# Side-chain edits to an antibody Fv modelled against a Halomonas DUF1799 protein

## The target and its site

The target was a DUF1799 domain-containing protein from Halomonas, possibly a single domain of it.

Target sequence: MWPEHWQALNVFLACRTQWRVIAGMGGVQYQGLDYTALESIMRMKGVDDTSAVLEQVQHMETGALEGLNAR

The site centred on two strands joined by a glycine-rich loop with a methionine near its tip. A neighbouring loop and the C-terminal end of the chain completed it. The binder was an antibody Fv.

Starting design: VH: QVQLQESGPGLVKPSETLSVTCTVSGGSVSSENSYWGWIRQPPGKGLEWIGSIYEDGSLLYNPSLKSRVTISVDTSKNQFSLKLSSVTAADTAVYYCARFSARRILTGGGPRYSLEAHWGQGTLVTVSS VL: DIQMTQSPSTLSASVGDSVTITCRASQSSNGYEAWYQQKPGKAPKLLIYKGSILASGVPSRFSGSGSGTEFTLTISSLQPDDFATYYCQQNYGDHYTFGQGTKLEIK

Co-folded model of the target and the binder:
């Protein structure tokens, strides 16, 4: 359903500066989203079903981590 | 501008403990997204990683040196230190401290982090009778 | 044993040349390879990280590439400032290893 997934995408994109990272000698490794920040963003955007939106955001997080940490 | 400066003993006798301190200025040893490392270079030879400490206190050591290495942080002095015990002539080297940090870059499409590296000038420690 | 071998150990070239330095590892890397430049009496300088990303302030004539157990540093249109020693670096899990170095000398 297009309308239901739009909210999760908007939340995910709003978290674009909220990645946890670790620096090393050879690069920066992305660890995942800051879930405290994610919760705050969902609250400020008026997300009703936080469990459902979180699940969708976590799928997006997994896909993004593969791309962000890829060579 | 973050600057790192090593200070060490210059000369250490065999079997004693080598101690080098890195003093950080223009930034904090407790900075987020930072990785602090010790690297050494014997004269005329290549680089060898000794060990590192993350901002959260987690430690990582070169397995070949692990039994002899201690890395510690003194936040009140904005310093981190290396101790290497039971030294031999093979431990003669220039000792470098370095900071590696993630800097966020706000460009176009998505989250981006660049790696920044700052090294001290190095300090020579000679192990000799 | 994890081993890293740079080739060549010494490379002679002229200003304006293009050169390639190769680093081979005994095990496949996790994609966090780096290249460093070092001049006599100076600390190493980061050139390339994560295999191919230029560090800040590094000229675009430097490039990195490779995958698996082999990766390369290419310097196009050599300048006088580029004559130095170059080190590859990678990590295997949580251990960091440097190559033995390649000295780039003026011909």
């Amino acid at each position: 359903m297009w309308p239901e997934h739009w909210q999760a995408l908007n939340v995910f994109l709003a978290c674009r500066t909220q990645w946890r990272v670790i620096a090393g000698m050879g690069g920066v490794q992305y660890q995942g989203l800051d879930y405290t920040a994610l919760e705050s963003i969902m609250r400020m955007k008026g997300v009703d079903d936080t469990s459902a939106v979180l699940e969708q955001v976590q799928h997006m997080e997994t896909g993004a981590l593969e791309g962000l940490n890829a060579r | 501008q973050v600057q790192l400066q090593e200070s060490g003993p210059g000369l250490v006798k065999p079997s004693e403990t080598l101690s080098v301190t890195c003093t950080v200025s223009g930034g904090s040893v407790s900075s987020e997204n930072s990785y602090w490392g010790w690297i050494r270079q014997p004269p005329g030879k290549g680089l060898e990683w000794i060990g590192s400490i993350y901002e959260d206190g987690s430690l990582l050591y070169n397995p070949s040196l692990k039994s002899r290495v201690t890395i510690s942080v003194d936040t009140s002095k904005n310093q981190f230190s290396l101790k290497l015990s039971s030294v031999t002539a093979a431990d003669t080297a220039v000792y470098y401290c370095a900071r590696f940090s993630a800097r966020r870059i706000l460009t176009g499409g998505g989250p981006r982090y660049s790696l920044e590296a700052h090294w001290g000038q190095g300090t020579l420690v000679t192990v000799s009778s | 044993d994890i081993q890293m071998t740079q080739s060549p150990s010494t490379l002679s070239a002229s200003v304006g040349d293009s050169v390639t330095i190769t680093c081979r590892a005994s095990q496949s890397s996790n994609g966090y390879e780096a290249w460093y430049q070092q001049k006599p009496g100076k600390a190493p300088k980061l050139l390339i990280y994560k295999g191919s990303i230029l560090a800040s302030g590094v000229p675009s004539r430097f490039s990195g590439s490779g995958s698996g157990t082999e990766f390369t540093l290419t310097i196009s249109s050599l300048q006088p400032d580029d004559f130095a020693t170059y080190y590859c670096q990678q990590n295997y899990g949580d251990h960091y290893t440097f190559g033995q170095g390649t000295k780039l000398e003026i011909k």

All structures and outcomes were computed rather than measured, with the effect of each edit inferred from the predicted interface. Numbering runs sequentially along each chain, not by an antibody scheme. Binder residues are marked VH or VL, and unmarked residues belong to the target.

In the starting model, M25 lay between the variable domains, among VH Y35, VH I39, VH W49, VH F100, VL Y96 and VL F98. CDR-H3 ran along the strands, while VL met the G26 region and the C-terminus. Each step was made on, and compared with, the best design so far, called the incumbent.

## CDR-H3 and the loop around M25

In step 1, VH F100->V was predicted to diminish binding sharply. The phenylalanine, in CDR-H3, had rested against G24 and M25, and with valine the complex could not be modelled reliably. A short, branched side chain probably could not cover the loop as the ring did.

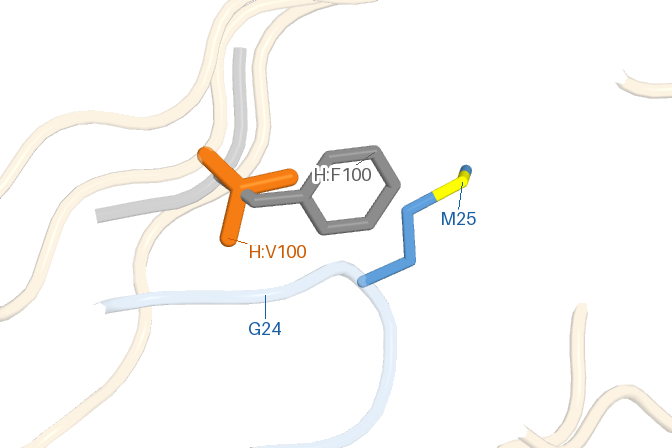
VH F100->V beside G24 and M25, with the old side chain in gray, the new one in orange and target residues in blue. Dashes in these pictures mark polar contacts in a single prediction; a bond that most other predictions lack is treated as absent in the text.

VH T107->D, in step 2, was predicted to be harmless and was not kept. Neither residue made lasting contact from this part of CDR-H3, so the added charge apparently had little to act on.

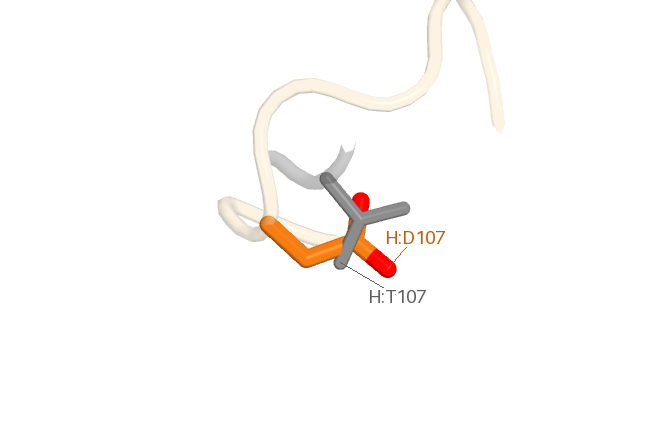
VH T107->D, with no target residue near enough to be drawn.

Step 3 combined VH L115->F, VL Y32->N and VL G51->A, a set strongly disfavored by the calculation. The CDR-H3 leucine had covered G26, G27 and V28. The CDR-L1 tyrosine had lain against G26, G27 and Q29 and hydrogen-bonded to N69 and the V28 backbone, while the CDR-L2 glycine only grazed R71. No dependable complex emerged, and no single edit could be blamed.

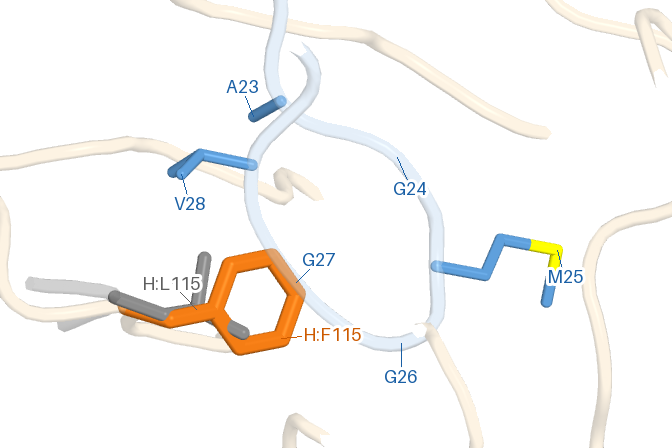
VH L115->F near the target segment from A23 to V28.

## CDR-H2 and the surroundings of the M25 pocket

VH Y54->V, in step 4, was predicted to boost binding and gave a new incumbent. The CDR-H2 tyrosine had leaned on I22, whereas valine made no consistent contact, and VL Q89 now reached M25. Removing bulk may have let the target settle further between the domains.

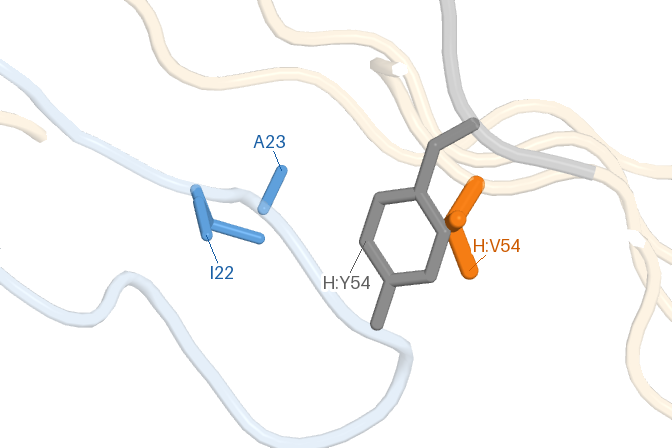
VH Y54->V next to I22 and A23.

In step 5, VH S101->P was predicted to be severely damaging. The serine had only brushed A23, yet proline left no credible bound arrangement. Proline restricts the backbone and lacks an amide hydrogen, so it may have distorted the base of CDR-H3.

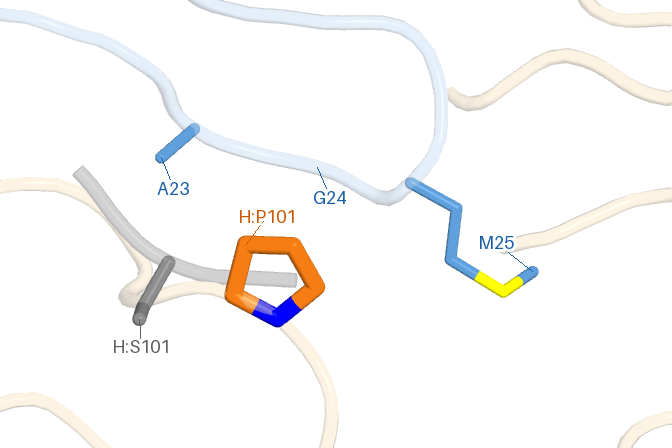
VH S101->P with A23, G24 and M25.

The calculation was indifferent to VL N91->D in step 6, and the incumbent stayed. The CDR-L3 asparagine had no regular partner, and aspartate just reached G26. VL Y32 gained a hydrogen bond to the N69 backbone without evident benefit.

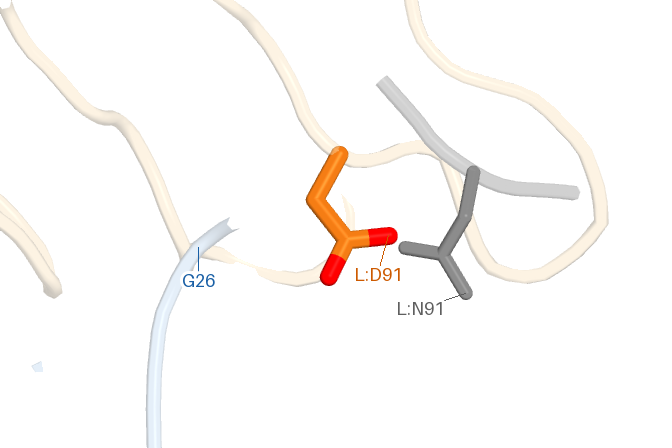
VL N91->D near G26.

Step 7, VH F100->M, was expected to hurt. Methionine still met G24 and M25, and VH L115 and VH W119 gained contacts with A23 and M25, respectively. However, VH Y35 left A23, and VL Y96 lost its hydrogen bond to the M25 backbone. Taken with step 1, this suggested that a flexible hydrophobic chain only partly replaced a flat ring.

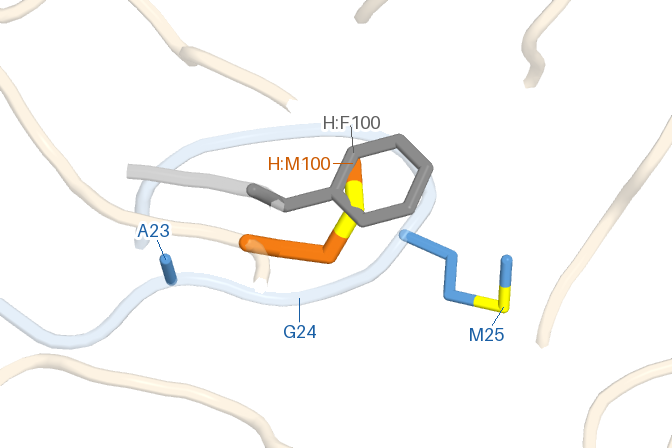
VH F100->M alongside A23, G24 and M25.

Together, VH S114->R, VL G31->D and VL Y96->V were predicted to be tolerated in step 8, but were not adopted. The arginine, like the serine, scarcely reached V28, while the aspartate made fuller contact with R71. Valine in CDR-L3 still touched M25 but could not hydrogen-bond to its backbone, a role that VL Q89 took up. Gains at M25 and G26 may have offset losses at A23, G24 and V28.

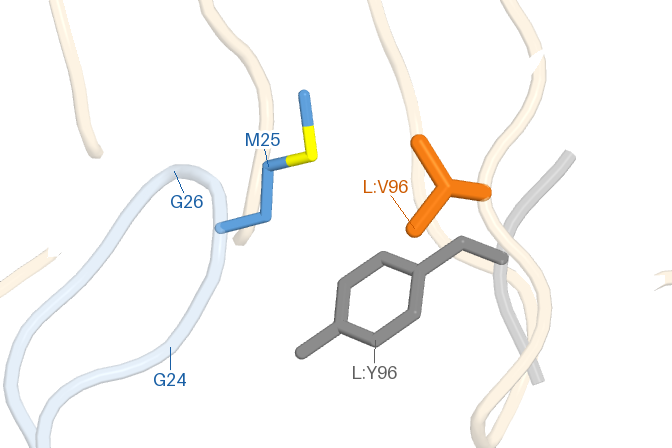
VL Y96->V with G24, M25 and G26.

## CDR-H3 at R16 and Y30, and CDR-L1

Step 9, VH R104->N, was predicted to leave binding about the same and was set aside. Arginine had hydrogen-bonded to the T17 backbone, whereas asparagine simply lay against T17. VH Y113 picked up that bond and a contact with W19, possibly compensating, although it left V28 and VL Q89 left M25.

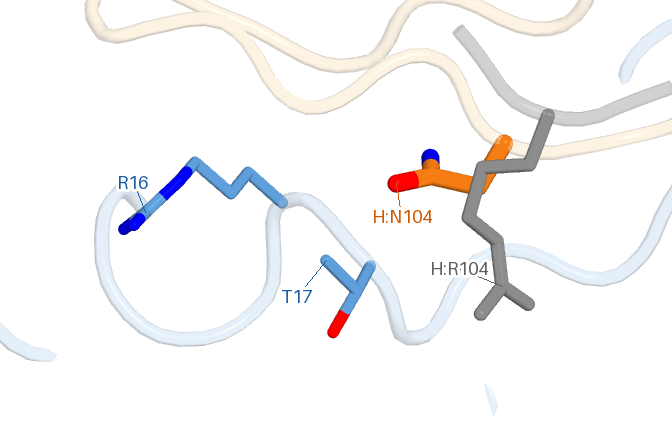
VH R104->N beside R16 and T17.

In step 10, VH S101->V, VH R112->F and VL N91->D were jointly predicted to be advantageous, and all three entered the incumbent. The valine remained marginal to A23, and the aspartate had no stable contact. Where arginine had skimmed Y30, phenylalanine nestled among R16, W19, Y30 and L68 and made a main-chain hydrogen bond to Y30. VH G108 also bonded to R16, and VL Y32 engaged N69 and R71 as VL G66 released R71. Removing a positive charge near R16 may have helped, but the credit could not be assigned to one edit.

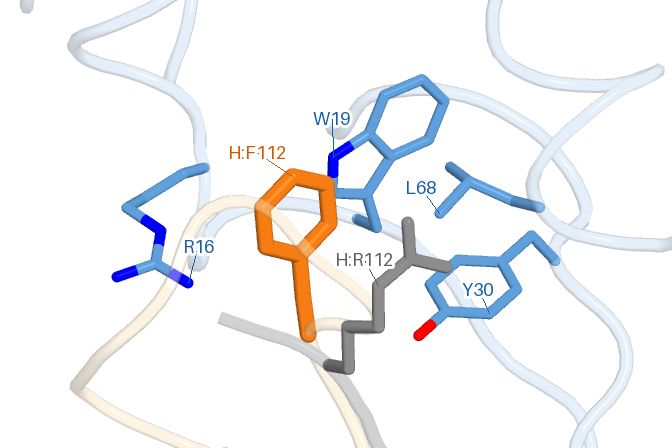
VH R112->F among R16, W19, Y30 and L68.

VH E55->D, VH F112->H and VL Y32->L, combined in step 11, were predicted to be harmful. Both acidic residues in CDR-H2 were peripheral to V21. Histidine retained only a faint contact with Y30, though VH P111 moved against W19 and L68. Leucine kept G26 but lost G27, R71 and the hydrogen bond to N69. Either aromatic replacement could have contributed.

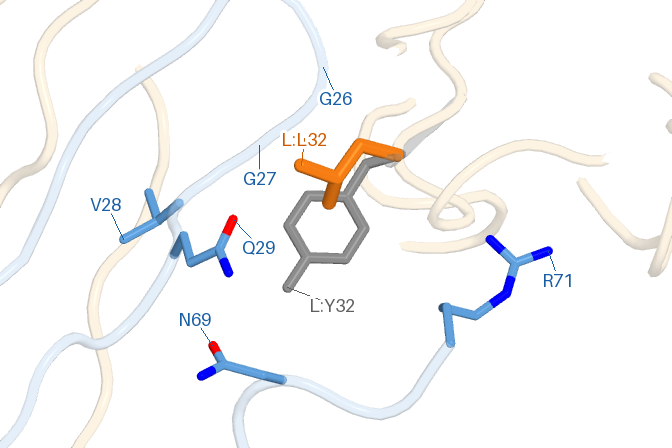
VL Y32->L with G26 to Q29, N69 and R71.

For VH F112->S, in step 12, the calculation showed no clear preference, so phenylalanine stayed. Serine gave up the ring's packing but kept the main-chain bond to Y30 and hydrogen-bonded to the R16 backbone, while VH G110 also bonded to R16. An aromatic side chain thus seemed dispensable when polar bonds could take its place.

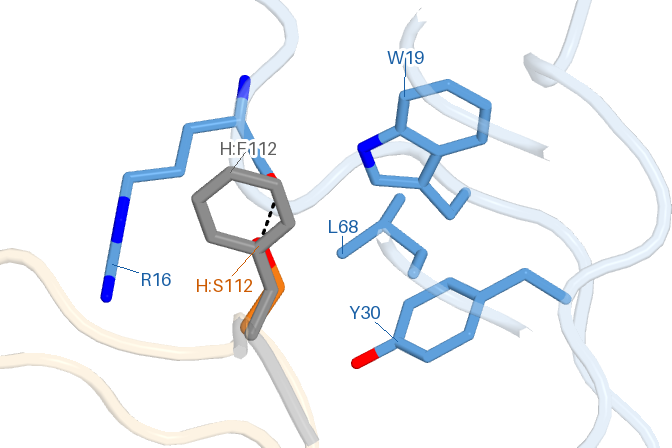
VH F112->S near R16, W19, Y30 and L68.

## The target strands and the G26 turn

In step 13, VH L115->S was predicted to be highly damaging. Leucine had covered G27 and V28, and the serine variant could not be placed with confidence. A small polar group probably left this nonpolar patch without a partner.

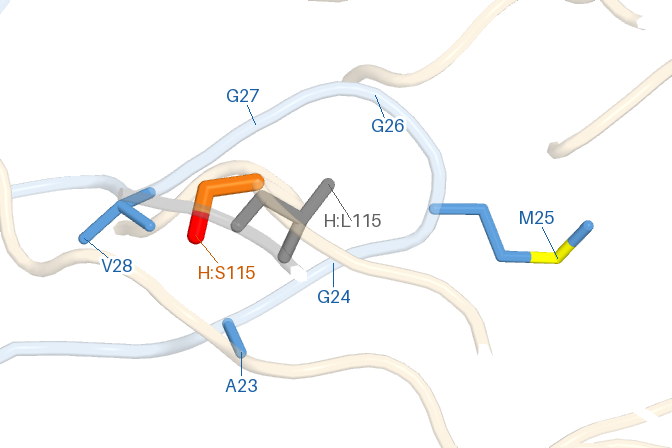
VH L115->S laid onto the incumbent's pose, with target residues A23 to V28.

The calculation disfavored VL Y32->N, made alone in step 14. Asparagine stayed against G26 and G27 but lost R71 and the bond to the N69 backbone. Although VL G66 regained R71, hydrogen bonds from VL K50 to L68, VH G108 to R16 and VH F112 to Y30 disappeared. Tyrosine's reach appeared to tie the turn to the C-terminus, which would also fit step 11.

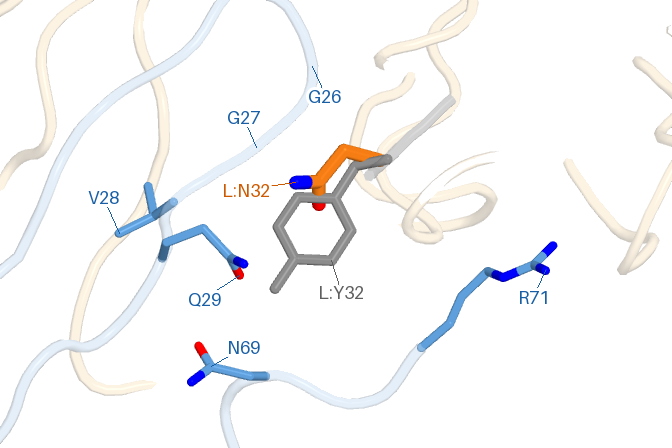
VL Y32->N with G26 to Q29, N69 and R71.

VH Y113->I, in step 15, was predicted to diminish binding. Isoleucine preserved the nonpolar contacts with V21, V28 and Y30, but not the hydrogen bonds to the T17 and W19 backbone or the main-chain bond to Y30. Neighbouring VH F112 and VH G108 also lost their hydrogen bonds, despite a new one from VH R104 to W19. Hydrophobic bulk alone seemed insufficient here.

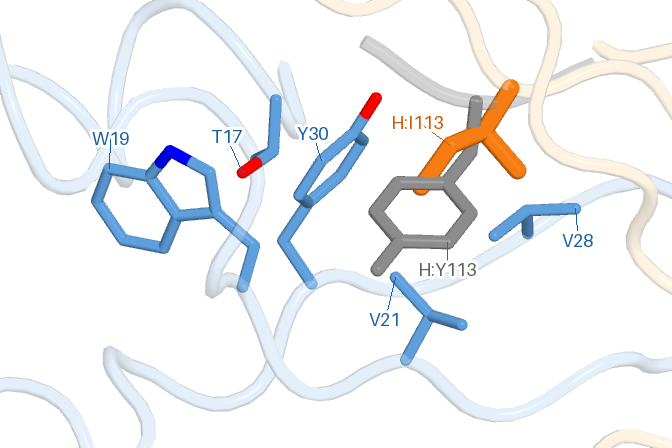
VH Y113->I amid T17, W19, V21, V28 and Y30.

Step 16, VH Y35->S, was expected to help, and the variant became the incumbent. The CDR-H1 tyrosine had spanned A23, G24 and M25, whereas serine hydrogen-bonded to the A23 backbone. VH F100 extended onto A23 and VH Y113 onto T17 and W19, although VL Y96 lost its bond to M25. The smaller residue plausibly allowed a closer fit while satisfying an exposed backbone group.

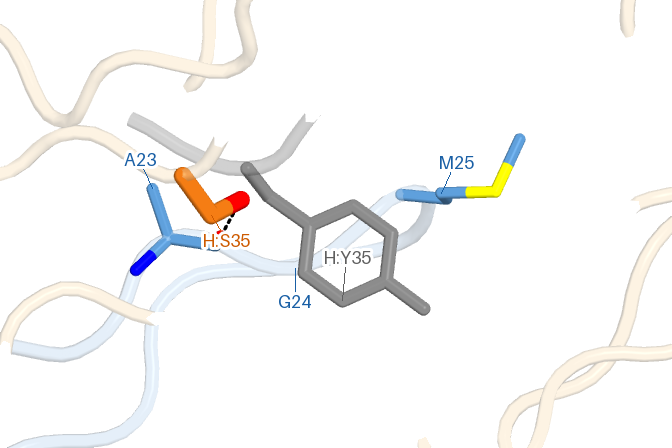
VH Y35->S beside A23, G24 and M25.

In step 17, VL E33->Q was predicted to be harmless and was not retained. This CDR-L1 glutamate had formed a salt bridge with R71 in the starting model, but by now it only grazed G26, as did glutamine. Its charge apparently mattered little, and VL Y49 lost contact with G26 without clear cost.

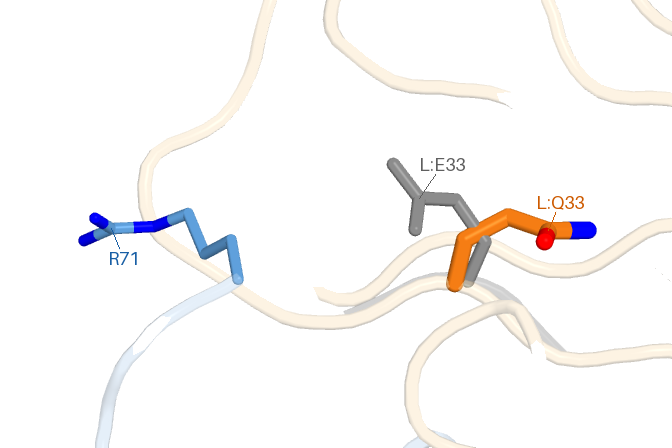
VL E33->Q shown with R71.

## The resulting interface

The best design came from step 16 and carried VH Y35->S, VH Y54->V, VH S101->V, VH R112->F and VL N91->D. It was predicted to bind far better than the starting design, with moderate confidence in the modelled interface.

Final design: VH: QVQLQESGPGLVKPSETLSVTCTVSGGSVSSENSSWGWIRQPPGKGLEWIGSIVEDGSLLYNPSLKSRVTISVDTSKNQFSLKLSSVTAADTAVYYCARFVARRILTGGGPFYSLEAHWGQGTLVTVSS VL: DIQMTQSPSTLSASVGDSVTITCRASQSSNGYEAWYQQKPGKAPKLLIYKGSILASGVPSRFSGSGSGTEFTLTISSLQPDDFATYYCQQDYGDHYTFGQGTKLEIK

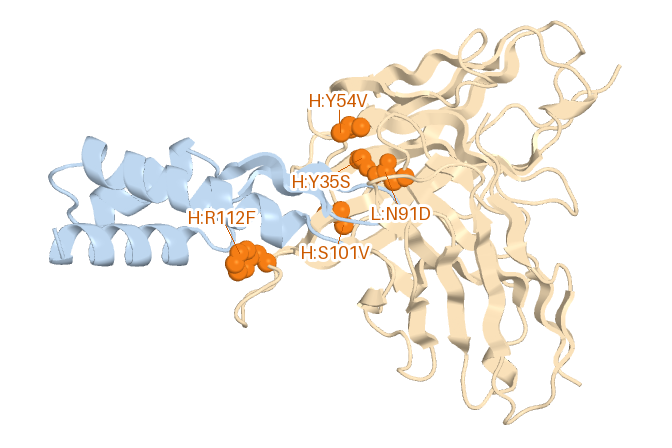
The whole final complex, with the target in pale blue, the binder in pale orange and side chains differing from the start as orange spheres.

The predictions favored enclosing M25 in a largely hydrophobic pocket between VH and VL, with an aromatic ring at VH 100. They also favored leucine at VH 115 over G27 and V28, tyrosine at VH 113 to combine strand packing with hydrogen bonds, and tyrosine at VL 32 to reach from G26 to the C-terminus.

Beside I22 and A23, smaller residues were preferred to tyrosine: serine at VH 35 and valine at VH 54. VH 112 accepted phenylalanine or serine, both with a main-chain bond to Y30. Single charge changes at VH 104, VH 107, VL 33 and VL 91 made little predicted difference. The calculations argued against proline at VH 101, against a small polar residue at VH 115, and against giving up the rings at VH 100, VH 113 or VL 32.